Mutating a minibinder against a bacterial nucleotidyltransferase

The starting design is a helical minibinder of 73 residues that rests its second and third helices against a bacterial nucleotidyltransferase.

Target sequence: MNRHDFLKGIDLAETRDEQLSFLQKTILHGTPSVFKDREGDYFDFRNRIAHFFQWKLGVNLGYHEVFIVGSAKLGFSPHKGSVFNFDSDVDVAIVNEQLFDKYHEAISLYQYDIEAAKVTISRRENEMYREFLMYFAKGWMRPDKLPLAFQMKIGKDDWFEFFRSISYDHSEVGNYKVNAGLYKSFKYLETYLAQMANGIRVNRS

Starting binder sequence: GKTIEEVLAIEDKNQLYDGLMEIADDNFGDNEELKDEFIAKVIALRRALNAGDPNARERLKVAYREIKARYAQ

The binder's second helix meets the target around T120 to E125 and sets Y17 and M21 against target L148. Its third helix lays I39 and I43 on target F160, flanked by salt bridges to target D157, E161 and K177. All structures and binding effects here are computed, and none has been tested by experiment.

What does D to S at position 18 do to the starting design? The predicted effect is negative. Binder D18 hydrogen bonds to target S122 and leans on R124, though it also lies near the like charge of E125. Serine removes that repulsion, but this candidate has no reliable modeled pose to explain the result, and the starting design stays.

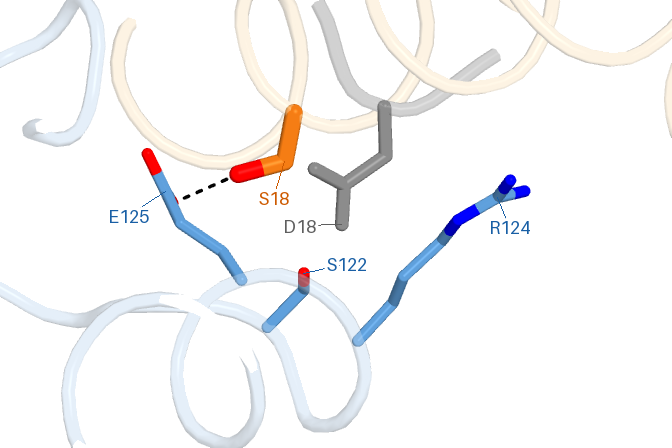
D to S at binder position 18 near target S122, R124 and E125, with the old side chain gray, the new one orange and target residues blue. These views use one predicted model apiece and draw its polar contacts as dashes; a bond that most other predictions lack is treated as absent in the text.

How about I to F at position 43 with N to E at position 50? The pair is predicted to be advantageous and becomes the working design. Binder F43 keeps the isoleucine's contacts with target D157 and F160 and also reaches L148, while E50 only grazes target Q151, from a position that had no steady partner. The larger ring plausibly covers more hydrophobic surface, though the two mutations are not separated here.

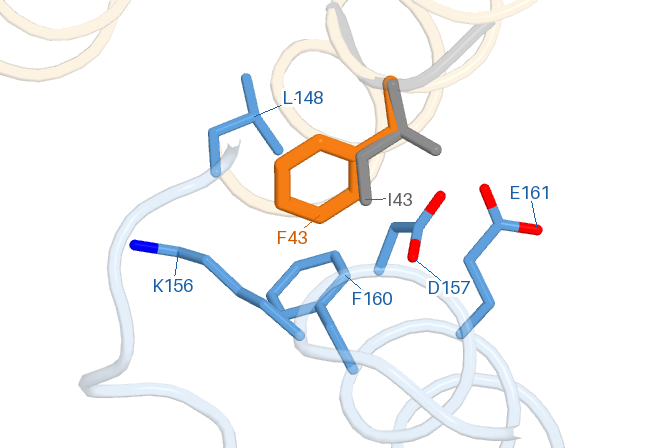
I to F at binder position 43, with target L148, D157, F160 and E161.

What if D to S at position 18 comes with A to Y at position 40? The predicted effect is positive, and both are carried forward. Binder S18 hydrogen bonds to target E125, replacing an acid that faced another acid. Y40 lies against target E161 and R164, which alanine only brushed. The pose also shifts: binder Y17 moves from target L148 to A149 and M152, M21 settles on L148, and binder N14 and E33 lose a hydrogen bond to T120 and a contact with Y168, respectively. Since serine alone hurt the starting design, its value seems to depend on its surroundings.

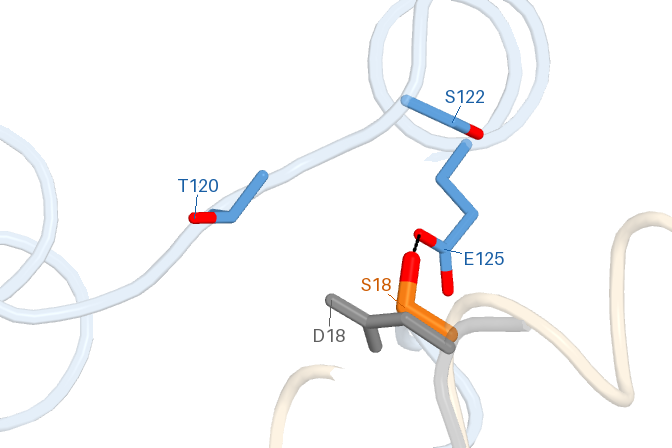
D to S at binder position 18, with the old binder laid onto the new pose near target T120, S122 and E125.

Can the binder take E to K at position 22 and I to A at position 39? These are predicted to be severely damaging, and neither is kept. Binder E22 sits against target S122, and I39 against target F160. Reversing a charge or shrinking a hydrophobic side chain could each hurt, but the model finds no dependable pose in which to compare them.

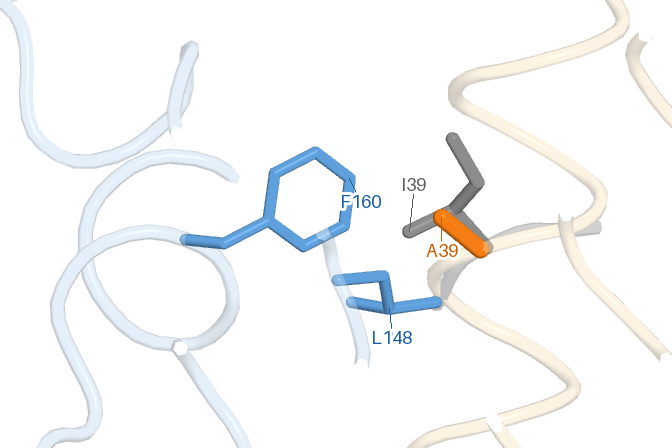
I to A at binder position 39, with target L148 and F160.

What follows from N to D at position 14? It is predicted to be tolerated, with no gain, so asparagine stays. Binder N14 touches target V119 and hydrogen bonds to the backbone of T120. Aspartate trades these for a salt bridge with target K153, apparently an even exchange.

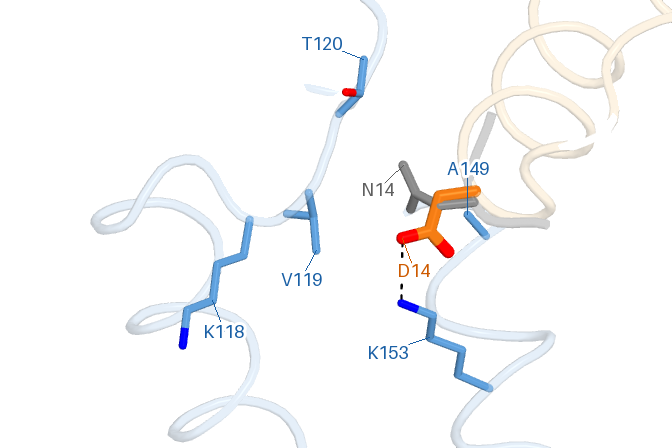
N to D at binder position 14, with target V119, T120 and K153.

What about I to L at position 67? The predicted effect is strongly negative, and the mutation is dropped. Neither side chain, on the binder's fourth helix, makes steady contact with the target, so the contacts do not explain this. An effect on the binder's own folding is one possibility.

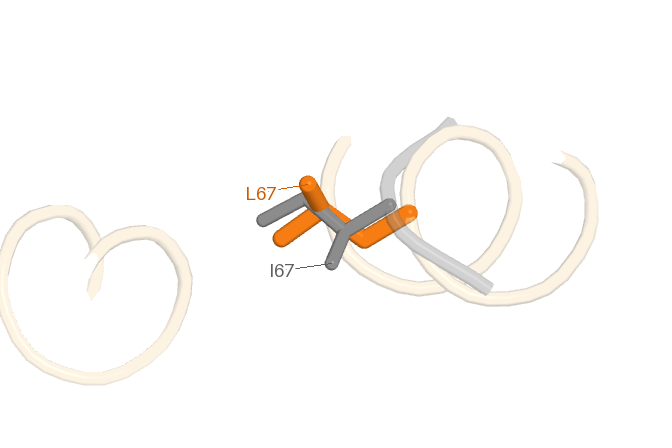
I to L at binder position 67, with no target residue close enough to draw.

How do M to A at position 21 and F to M at position 43 fare together? They are predicted to be highly damaging, so the working design stands. Binder A21 still touches target L148 and adds E125, and binder I39 now reaches L148 too. Meanwhile, M43 keeps the ring's contacts with target M152, F160 and E161 but loses L148 and D158. Either mutation could be responsible on this evidence.

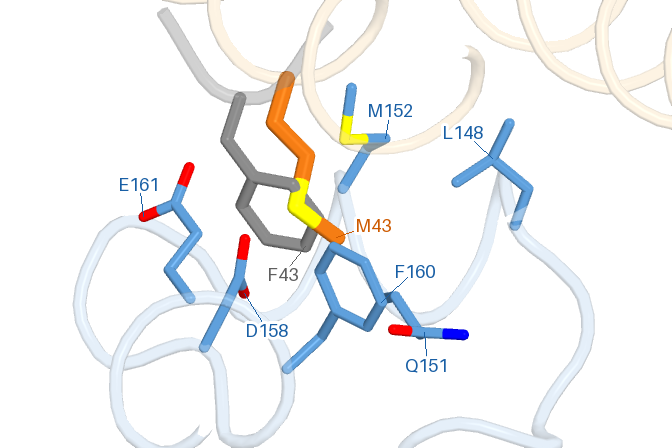
F to M at binder position 43, with target L148, M152, D158, F160 and E161.

And M to A at position 21 on its own? Here the predicted effect is positive, and the candidate becomes the working design. Binder A21 stays in touch with target L148, and binder I39 again gains that contact, perhaps because the smaller side chain lets L148 nestle between the helices. This points to methionine at position 43 as the cause of the previous loss.

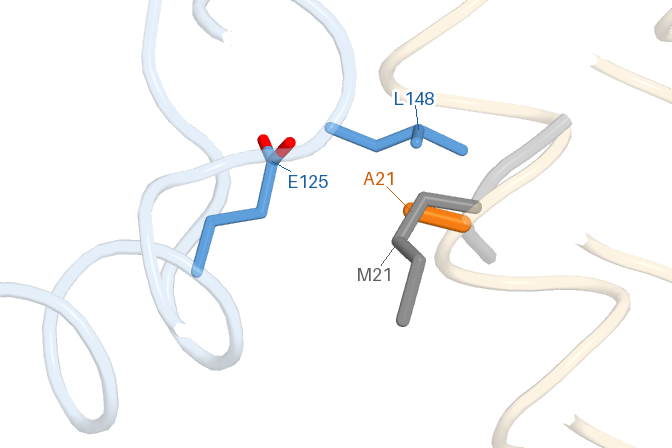
M to A at binder position 21, with target E125 and L148.

What comes of E to A at position 32? The predicted effect is neutral, and glutamate is retained. Alanine gives up the salt bridge to target K177, and binder F43 slips off target L148. The bridge seems dispensable, perhaps because binder D36 also pairs with K177 in the working design.

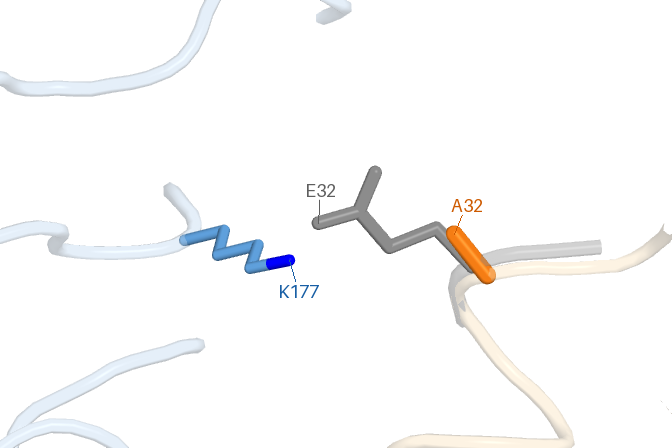
E to A at binder position 32, with target K177.

What happens with N to Y at position 14 and Y to L at position 40? The predicted effect is sharply negative, and both are discarded. Binder Y14 spreads over target V119, T120 and A149 but lacks the backbone hydrogen bond. L40 touches the same target residues as the tyrosine did: F160, E161 and R164. Contacts appear elsewhere, including binder Y17 with target L148, but binder F43 and R46 lose target D158, and R47 loses E161. That loosening along the third helix may matter, though it cannot be pinned on either mutation.

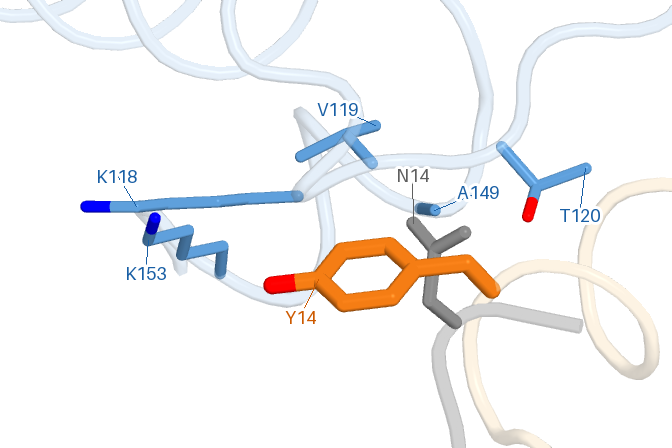
N to Y at binder position 14, with target V119, T120 and A149.

Does Y to I at position 17 make a difference? It is predicted to be very damaging, and tyrosine stays. Binder I17 keeps target A149 and M152 and even adds L148, while binder F43 loses target D158. The contacts alone hardly explain so large a drop. A flat ring may simply fit this surface better than a branched side chain.

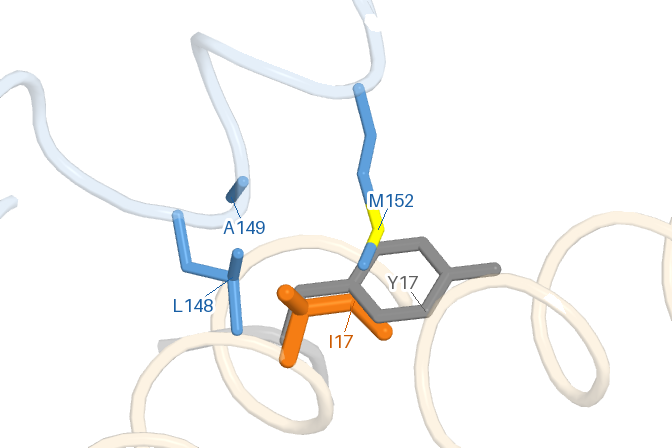
Y to I at binder position 17, with target L148, A149 and M152.

What of Y to K at position 17 with D to H at position 25? The predicted effect is heavily negative, and the working design is unchanged. Lysine puts a charge where binder Y17 covered nonpolar target A149 and M152, and histidine removes an acid lying against target R124. Both are plausible costs, but the candidate's placement is too uncertain to show what happens.

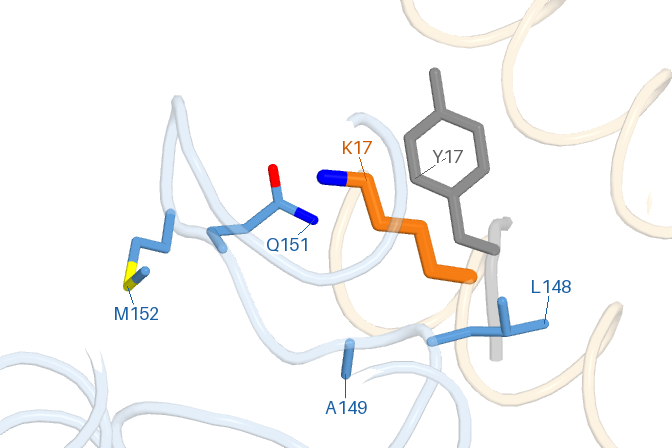
Y to K at binder position 17, with target L148, A149 and M152.

How does the design respond to N to M at position 14 and R to K at position 47? The pair is predicted to be tolerated, without improvement, and is not adopted. Binder M14 gives up the hydrogen bond to target T120 and lies along V119, A149 and K153, while K47 does not hold arginine's salt bridge to target E161. Binder Y17 gains target L148, and R46 loses its hydrogen bond to the target M152 backbone. Added packing may offset the lost polar contacts.

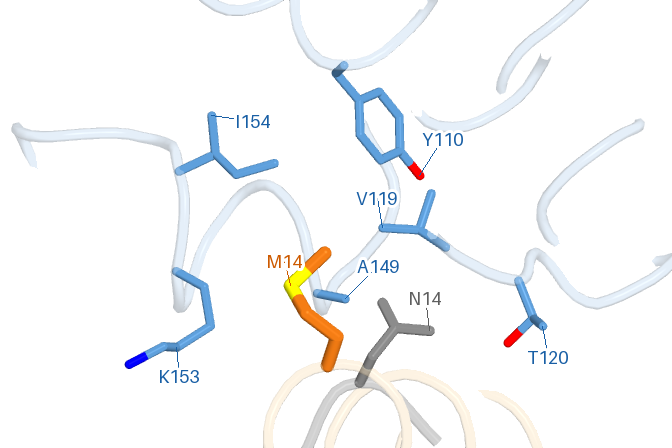
N to M at binder position 14, with target V119, T120, A149 and K153.

What results from E to K at position 32 with R to Q at position 47? The combination is predicted to be seriously damaging and is set aside. Binder K32 forms a salt bridge with target D89 but sits against the like charge of K177, and Q47 loses target E161. Earlier candidates tolerated losing each original bridge, so repulsion is a reasonable suspect, as is losing both bridges or the positive charge at position 47.

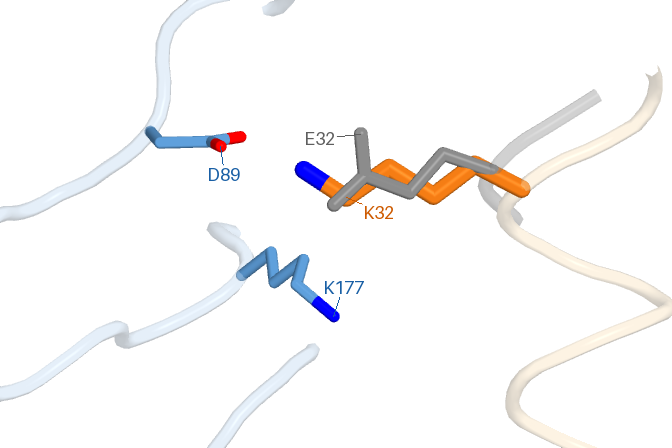
E to K at binder position 32, with target D89 and K177.

What does F to I at position 43 do in the current working design? Its predicted effect is strongly negative, so phenylalanine remains. Like methionine, binder I43 keeps target M152, F160 and E161 but misses L148 and D158. Binder V42 picks up L148, while R46 loses its hydrogen bond to the target M152 backbone. Both replacements suggest that this site needs the breadth of the ring.

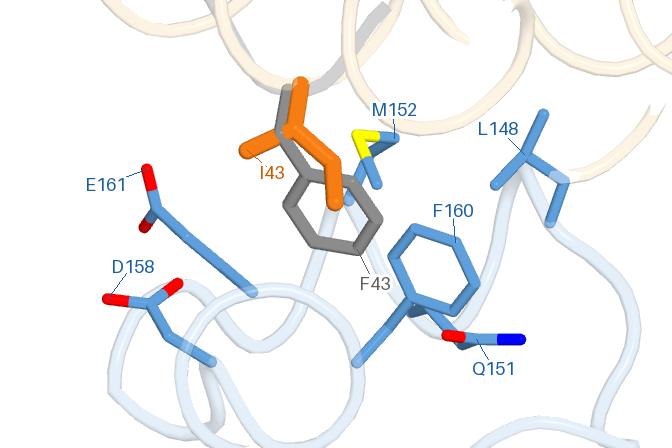
F to I at binder position 43, with target L148, M152, D158, F160 and E161.

The best design overall carries S18, A21, Y40, F43 and E50. It is predicted to bind far better than the starting design, and its interface is modeled with confidence.

Final binder sequence: GKTIEEVLAIEDKNQLYSGLAEIADDNFGDNEELKDEFIYKVFALRRALEAGDPNARERLKVAYREIKARYAQ

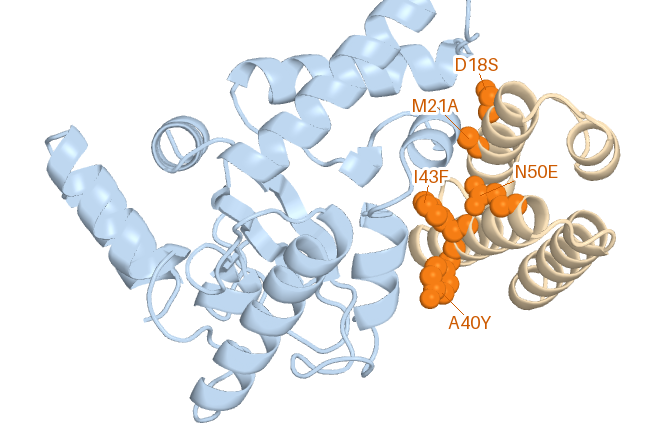
The final complex, with the target pale blue, the binder pale orange and the side chains that differ from the start as orange spheres.

The predictions favor a binder that covers the target's hydrophobic patch of L148, A149, M152 and F160. On the binder, that means aromatic rings at positions 43 and 17 and a small side chain at 21, with I39 and V42 alongside. Y40 over target F160, E161 and R164 and S18 beside target E125 are favored as a pair.

Around this center, the favored design matches the target's charges: binder D26 with R124, E32 and D36 with K177, R46 with D158, and R47 with E161. Position 14 accepts some variety, and the bridges from 32 and 47 each appear expendable. The predictions argue against replacing the rings at 17 and 43 with aliphatic side chains or swapping I67 for leucine, and, less certainly, against shrinking I39 or placing a positive charge beside target K177.